An antibody Fv against NirD, one mutation at a time

A glutamate, the third of three consecutive acidic residues in a loop, marks this site on NirD, the small subunit of nitrite reductase from Aliikangiella coralliicola. Every structure and outcome here reflects a computed view of the interface, not a laboratory measurement.

Target sequence: MPSENLWTDICDIQDIPPNTGVCAQLNNQQIAIFYLHPEKKLKSIDNFDPIAKASVLSRGIVAEIDGKRVVASPLYKQHFCLDSGRCLQDDEIQVATYQVRMKDNKVQALVIEEEQ

Starting antibody Fv: VH: QVQLVQSGAEVKKTGSSVKVSCKASGYTPTFYIIHWVRQAPGQALEWMGHFDLDPDSTKYNDKFKGRVTLTVDRSMSTAYMELSSLRSEDTAMYYCKTGEPYDAYWGQGTMVTVSS VL: DIVMTQSPDSLAVSLGERATINCKSSQSIKISGLDFYRLTWYQQKPGQPPKLLIYWGIFRDSGVPDRFSGSGSGTDFTLTISSLQAEDVAVYYCQNYQGGVITFGQGTKVEIK

Predicted complex (target, then binder):
Amino acid sequence: MPSENLWTDICDIQDIPPNTGVCAQLNNQQIAIFYLHPEKKLKSIDNFDPIAKASVLSRGIVAEIDGKRVVASPLYKQHFCLDSGRCLQDDEIQVATYQVRMKDNKVQALVIEEEQ
Amino acid sequence: QVQLVQSGAEVKKTGSSVKVSCKASGYTPTFYIIHWVRQAPGQALEWMGHFDLDPDSTKYNDKFKGRVTLTVDRSMSTAYMELSSLRSEDTAMYYCKTGEPYDAYWGQGTMVTVSS
Amino acid sequence: DIVMTQSPDSLAVSLGERATINCKSSQSIKISGLDFYRLTWYQQKPGQPPKLLIYWGIFRDSGVPDRFSGSGSGTDFTLTISSLQAEDVAVYYCQNYQGGVITFGQGTKVEIK
Repeated sequence: MPSENLWTDICDIQDIPPNTGVCAQLNNQQIAIFYLHPEKKLKSIDNFDPIAKASVLSRGIVAEIDGKRVVASPLYKQHFCLDSGRCLQDDEIQVATYQVRMKDNKVQALVIEEEQ
Repeated sequence: QVQLVQSGAEVKKTGSSVKVSCKASGYTPTFYIIHWVRQAPGQALEWMGHFDLDPDSTKYNDKFKGRVTLTVDRSMSTAYMELSSLRSEDTAMYYCKTGEPYDAYWGQGTMVTVSS
Repeated sequence: DIVMTQSPDSLAVSLGERATINCKSSQSIKISGLDFYRLTWYQQKPGQPPKLLIYWGIFRDSGVPDRFSGSGSGTDFTLTISSLQAEDVAVYYCQNYQGGVITFGQGTKVEIK
């Protein structure tokens, strides 16, 4: 069965303050998108915090730990790596990551649709 | 919903090898660690090792030194556990599991019976 | 390696009564920088794979009844079933994951008295 990849507009890049995140709905997934400075890169992970069982990661504090860009959960403060999705405090724990980009002043997320 | 489906039961002679498969199916969670755990009849759970996909690496329980080989076929979304030089005490139920805490999925188990 | 030691090996409890299972780690399993522990509790019924109950010492997995609770600190941890139900007859395992290694306790069999 063929699959089709679609880039979905999320917001204007100006709507994401430096080193903060926004929450977006992508199909049946709630994702968090972060705009990292000074590197001016977009990163995205699940918004669902698997420890807290709550969709809160977009509200977390962005930081750098041991050369890794991370978000600290606003509820329990564990860190998720924005590149790998892995929890720094417990590497058995991981959240999904998503492809995001900046195009024509829009933040876009890649949707991968697969048929059964 | 993510499922881990394991290969069927095996009957083996001492000194031979067995290779158990564990196919991941479901929508999108990227499994970065697959663990293998066994349980002899009436006995406790025993960790055998893991395959970490980020980056590809393995770690083994020293008890099995050199007898266990863990591999992954990414194109088939399938993990494999091979146990060589089988002994009667290797008779056990063999499980694969993910490492994600809120989505800790276990395969259904593969019974391996080793007889002389 | 961390050793996880459970007690008792078996436990008989009347329906509706409290069941208490203990697990001791050979060294601290505290998550650095957090007030949580790398301690997992599993329930296993005959012929089935283990089912996750509690993670990080205190958090119930989704769908796990409120009668199950985890507690403890340092090296001493407890799984409590506040009012034992017939479907709770199983073997319970504590587990630690640290340094890439999983370590299980030897298990505690819970039966109806």

The prefixes H: and L: mark the binder's heavy and light chains, and residues without a prefix belong to the target. Numbering runs sequentially along each chain rather than following an antibody scheme.

The glutamate is Glu92, which follows Asp90 and Asp91 and initially forms a salt bridge with H:Lys97. The site also includes charged Arg86, polar Gln89 and a more hydrophobic group made up of Phe48, Pro50, Ile51, Tyr76 and Ile93. Each variant is compared with the baseline, the best design so far, beginning with the starting Fv.

1. Q: In CDR-H1, H:Ile33 rests against Arg86. How does predicted affinity change with H:I33L? A: It holds about steady, and the baseline stays. The leucine lies against Glu92 instead. The two side chains are alike in size and hydrophobicity, so the mutation probably trades one modest contact for another.

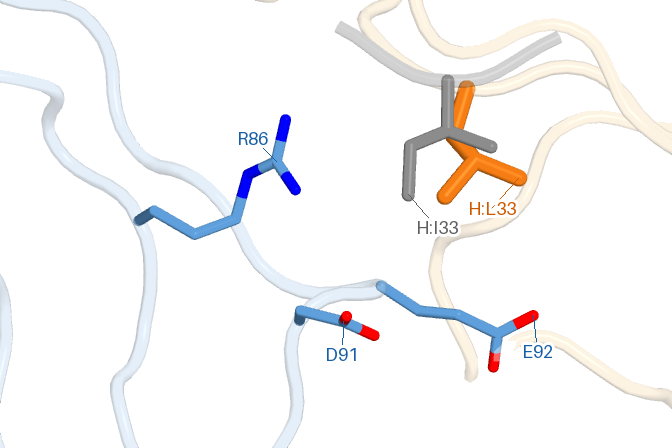
H:I33L near Arg86, Asp91 and Glu92, with the old side chain in gray, the new one in orange and the target's residues in blue. Throughout, dashed lines are the polar contacts of just the one model drawn; the discussion ignores those that don't recur across predictions.

2. Q: L:Leu34 in CDR-L1 nestles against Lys77, Gln78 and Gln89. Does the L:L34T variant hold the target more tightly? A: Seemingly not; its predicted grip loosens sharply, and it is set aside. No reliable binding arrangement emerges. Threonine is shorter and more polar than leucine, and may fail to cover the carbon-rich stems of those target side chains.

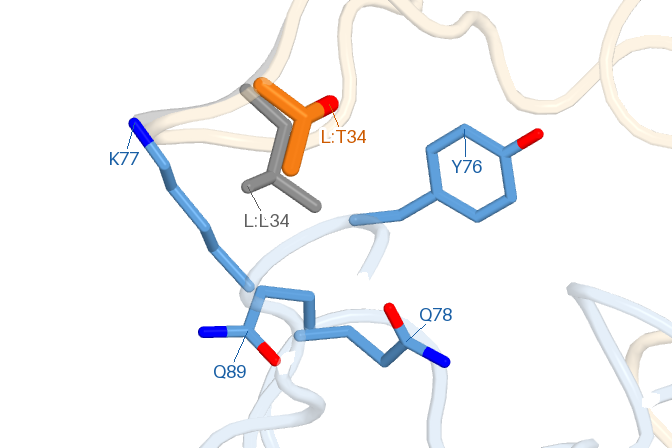
L:L34T laid onto the earlier design's pose, with Tyr76, Lys77, Gln78 and Gln89.

3. Q: L:Tyr97 in CDR-L3 hydrogen-bonds to Asp91 and leans on both Asp91 and Glu92. Could L:Y97N boost affinity? A: No, it is predicted to reduce binding, so tyrosine stays. The variant's placement on the target is uncertain. Asparagine can donate hydrogen bonds, but it probably lacks the reach and broad ring that tyrosine brings to the acidic loop.

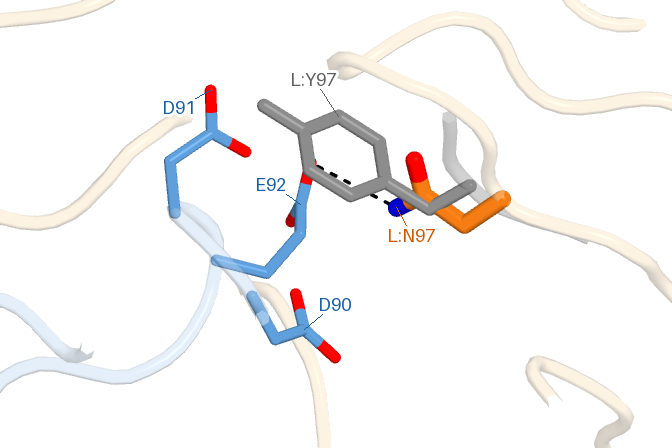
L:Y97N beside Asp90, Asp91 and Glu92.

4. Q: L:Ile31 in CDR-L1 sits against Gln89. Does L:I31R weaken predicted binding? A: Yes, severely, and the mutation is dropped. The modelled complex is too uncertain for its contacts to be read. A positive charge might seem welcome near an acidic loop, but a long, flexible arginine is probably a poor substitute for compact hydrophobic packing.

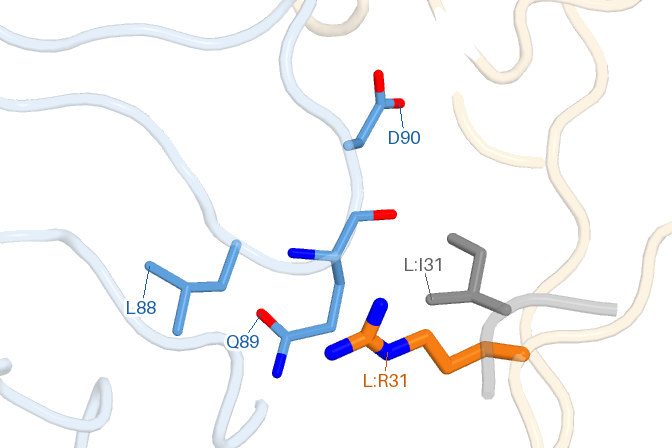
L:I31R laid onto the earlier design's pose, with Leu88, Gln89 and Asp90.

5. Q: Next door, L:Ser32 only grazes Gln89. What does L:S32N do to predicted affinity? A: Very little, and the baseline is unchanged. Asparagine also just brushes Gln89, suggesting a peripheral position with room for either small polar residue. Elsewhere, H:Thr30 gains a backbone hydrogen bond to Gln94, while H:Tyr32 bonds to the Ser84 backbone and meets Arg86, all without a net benefit.

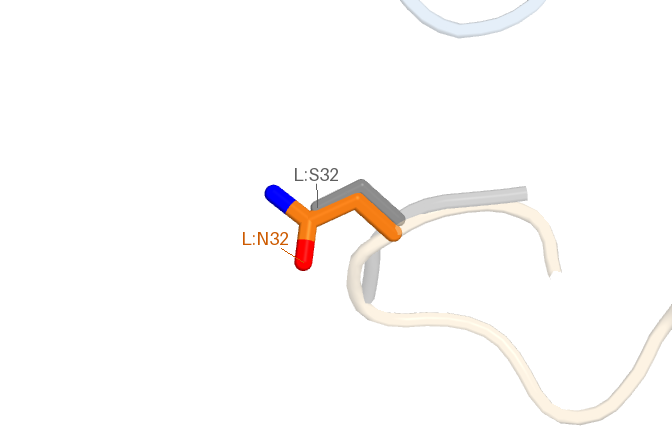
L:S32N, with no target residue close enough to be drawn.

6. Q: H:Glu100 in CDR-H3 makes glancing contact with Glu92 and Gln94. Does the H:E100V variant grip more tightly? A: Seemingly not; its predicted hold loosens, and it is not kept. It settles into no dependable pose. Removing a negative charge near Glu92 is apparently not enough, perhaps because a short, branched hydrophobe offers nothing to these polar surroundings.

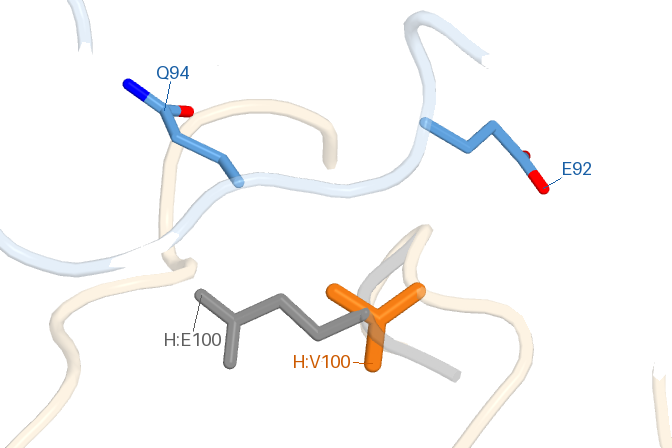
H:E100V near Glu92 and Gln94.

7. Q: H:Gly99, also in CDR-H3, scarcely reaches Glu92. Could H:G99T raise affinity? A: No, predicted binding stays about level, and glycine remains. Threonine does make contact with Glu92, so there seems to be space for a small side chain, though filling it earns nothing evident.

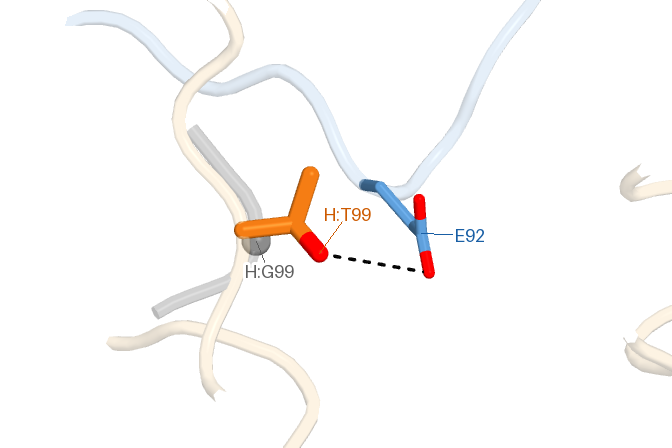
H:G99T next to Glu92.

8. Q: H:His35 in CDR-H1 lies at the edge of contact with Glu92. Does H:H35T weaken predicted binding? A: Yes, it does, so histidine stays. Threonine is just as marginal a neighbor of Glu92. H:Asp54 loses its backbone hydrogen bond to Arg86, while H:Tyr32 gains one to Gln94. The local contacts do not explain the decline, though histidine may help to shape the surrounding loops.

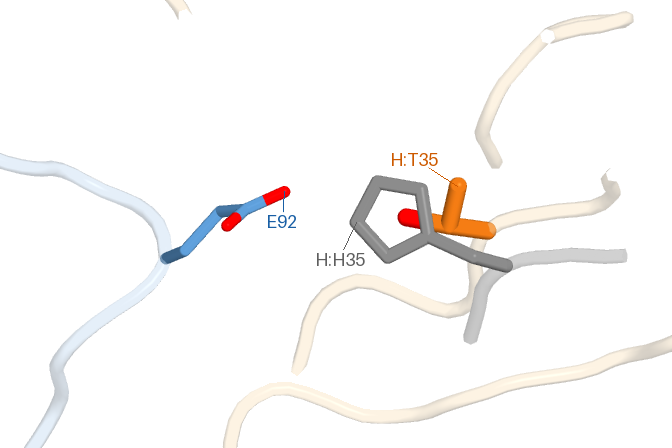
H:H35T next to Glu92.

9. Q: L:Leu34 still lies against Lys77, Gln78 and Gln89. How does predicted affinity respond to L:L34V? A: It falls steeply, and leucine is retained. Again, no trustworthy pose appears. Valine is nonpolar yet fares as poorly as threonine, so polarity alone cannot be the explanation. Both are shorter than leucine and branch close to the backbone, which suggests that reach and shape matter here.

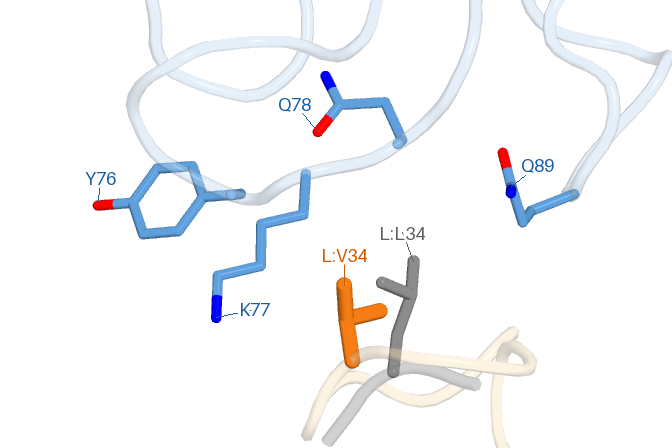
L:L34V laid onto the earlier design's pose, with Tyr76, Lys77, Gln78 and Gln89.

10. Q: H:Glu100 still skims Glu92 and Gln94. Does the H:E100K variant hold on more tightly? A: Seemingly yes; predicted binding improves, and this becomes the baseline. The backbone of H:Lys100 hydrogen-bonds to that of Glu92, and H:Asp54 gains a salt bridge with Arg86. Since valine did harm here, the benefit probably comes from placing a long, positive side chain near the acidic loop, beyond simply removing the glutamate.

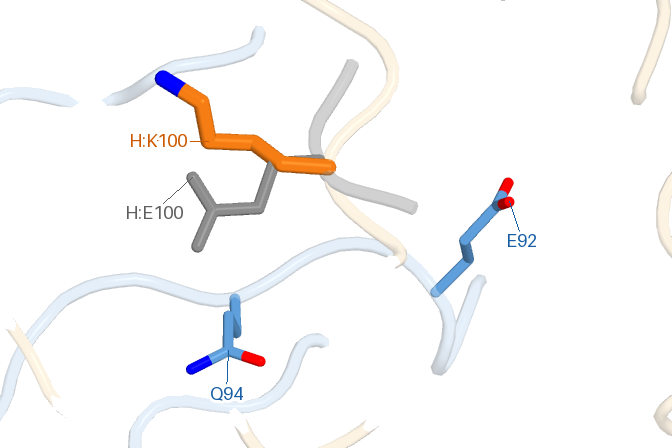
H:E100K near Glu92 and Gln94.

11. Q: H:Pro101 in CDR-H3 presses on Ile93. Could H:P101G boost affinity? A: Yes, it is predicted to, and it joins H:E100K in the baseline. Glycine makes only faint contact with Pro50 and Ile93, but L:Trp56 now reaches Cys87 and L:Arg60 gains a backbone hydrogen bond to Lys53. Replacing rigid proline with flexible glycine may let the loop relax and the light chain settle closer.

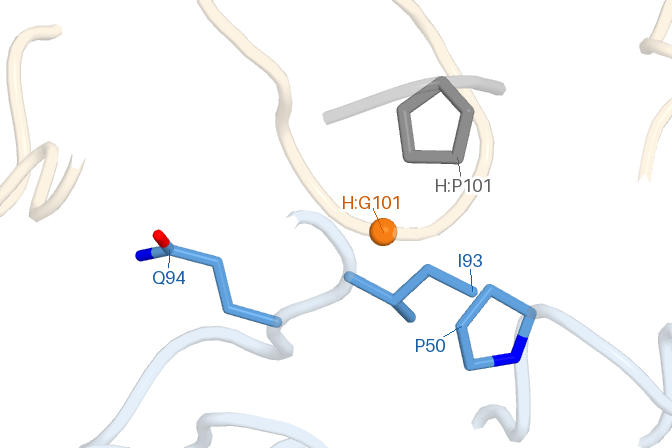
H:P101G with the old binder laid onto the new pose, showing Pro50, Ile93 and Gln94.

12. Q: In this baseline, H:Tyr32 of CDR-H1 rests on Ser84 and Arg86. Does H:Y32H weaken predicted binding? A: No, binding looks essentially unaffected, and tyrosine is kept. Histidine lies against Gln94 instead, with hydrogen bonding that includes the backbone. H:Asp54 picks up a backbone hydrogen bond to Arg86, but those from H:Thr30 to Gln94 and from L:Arg60 to Lys53 disappear. The gains and losses plausibly cancel.

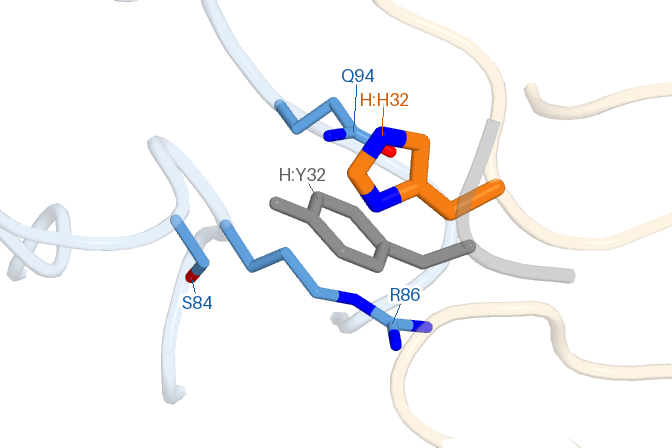
H:Y32H among Ser84, Arg86 and Gln94.

13. Q: H:His35 now hydrogen-bonds to Glu92. What happens to predicted affinity with H:H35K? A: It falls, and the baseline stands. Lysine does contact Glu92 and forms a salt bridge with it. H:Lys100 also pairs with Asp46, and H:Tyr102 gains contacts with Asp90 and Ile93. However, H:Thr30 loses its bond to Gln94, and H:Tyr32 leaves Ser84 and Arg86. As threonine also did worse, histidine's shape may support CDR-H1 in a way that an extra charge cannot replace.

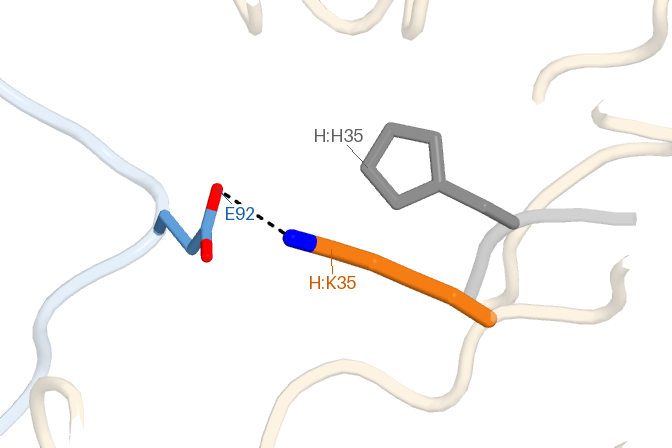
H:H35K next to Glu92.

14. Q: The framework residue L:Tyr55 lies against Ile51 and, in the current baseline, hydrogen-bonds to the Pro50 backbone. Does the L:Y55F variant bind more tightly? A: Seemingly yes; its predicted grip firms, and the mutation is carried forward. Phenylalanine keeps the Ile51 contact without the hydrogen bond, and H:Tyr32 comes to rest on Gln94. The hydroxyl's bond may not have repaid the cost of taking it out of water, leaving a plain ring the better partner for this hydrophobic patch.

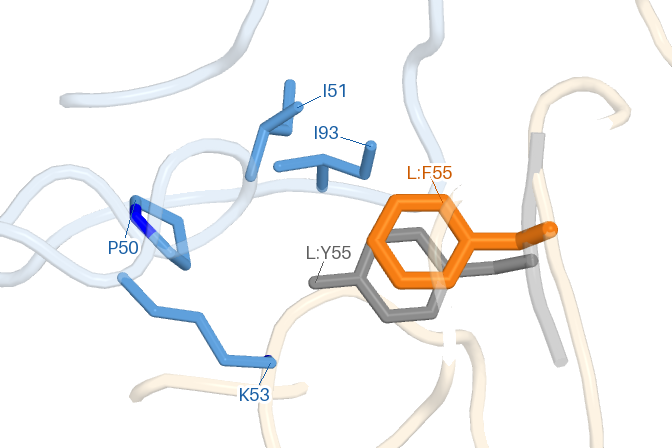
L:Y55F with Pro50, Ile51, Lys53 and Ile93.

15. Q: L:Tyr97 still hydrogen-bonds to Asp91 and lies along Asp91 and Glu92. Could L:Y97H improve affinity? A: No, predicted binding declines, and tyrosine stays. Histidine bonds to Asp90 instead and touches Asp90 and Glu92. H:Ile33 loses contact with Glu92 and L:Trp56 with Cys87, although an unfavorable close approach of H:Asp52 to Asp91 also goes. Together with the asparagine result, this suggests that the position needs tyrosine's length to engage Asp91.

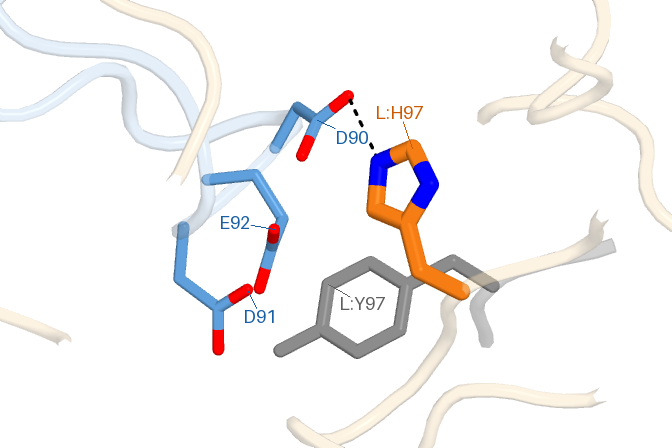
L:Y97H beside Asp90, Asp91 and Glu92.

16. Q: L:Phe59 in CDR-L2 fits against Ile51 and Tyr76. Does L:F59W weaken predicted binding? A: Yes, greatly, and it is discarded. The variant cannot be placed on the target with any certainty. Tryptophan is also aromatic, but its double ring may be too bulky for the space that phenylalanine occupies.

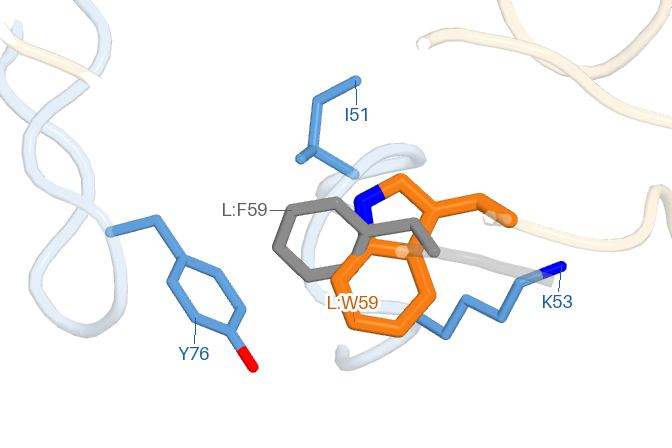
L:F59W with Ile51, Lys53 and Tyr76.

The best design overall carries H:E100K, H:P101G and L:Y55F. It is predicted to bind far better than the starting Fv, and its interface is modelled with confidence.

Final antibody Fv: VH: QVQLVQSGAEVKKTGSSVKVSCKASGYTPTFYIIHWVRQAPGQALEWMGHFDLDPDSTKYNDKFKGRVTLTVDRSMSTAYMELSSLRSEDTAMYYCKTGKGYDAYWGQGTMVTVSS VL: DIVMTQSPDSLAVSLGERATINCKSSQSIKISGLDFYRLTWYQQKPGQPPKLLIFWGIFRDSGVPDRFSGSGSGTDFTLTISSLQAEDVAVYYCQNYQGGVITFGQGTKVEIK

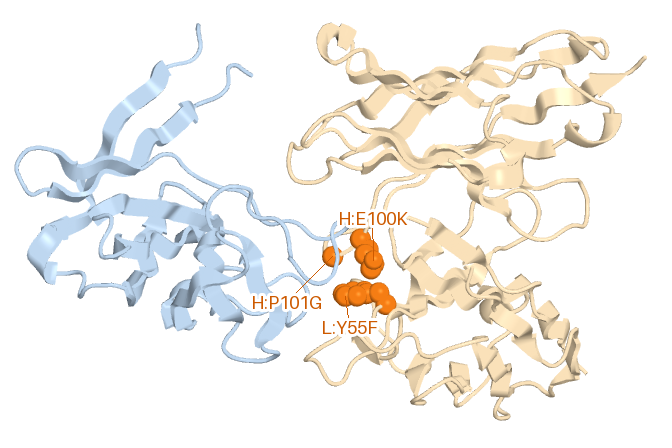
The whole final complex, with the target in pale blue, the binder in pale orange and the side chains that differ from the start as orange spheres.

So what does this site want? Along the acidic loop, the predictions favor well-placed positive charges and hydrogen-bond donors. In the final model, H:Lys100 forms salt bridges with Asp90 and Glu92, bonds backbone to backbone with Glu92 and lies against Ile93. H:Lys97 and H:His35 also engage Glu92, L:Tyr97 bonds to Asp91, and L:Trp56 bonds to Asp90 while spanning the surface from Ile51 to Ile93. A glycine at H:101 is preferred to proline. H:Asp52 pairs with Arg86, though it sits uncomfortably close to Asp91.

Across the rest of the site, the predictions favor hydrophobic side chains of the right size: L:Phe55 and L:Phe59 on Ile51, L:Phe36 and L:Phe59 on Tyr76, H:Tyr102 on Phe48 and Pro50, and L:Ile31 and L:Leu34 around Gln89. Positions H:32, H:33, H:99 and L:32 tolerate the modest changes tried.

The predictions argue against shortening L:Leu34 or L:Tyr97, enlarging L:Phe59, and putting valine at H:100 or threonine at H:35. They also discourage adding positive charge indiscriminately: lysine helps at H:100, but lysine at H:35 and arginine at L:31 both lower predicted affinity.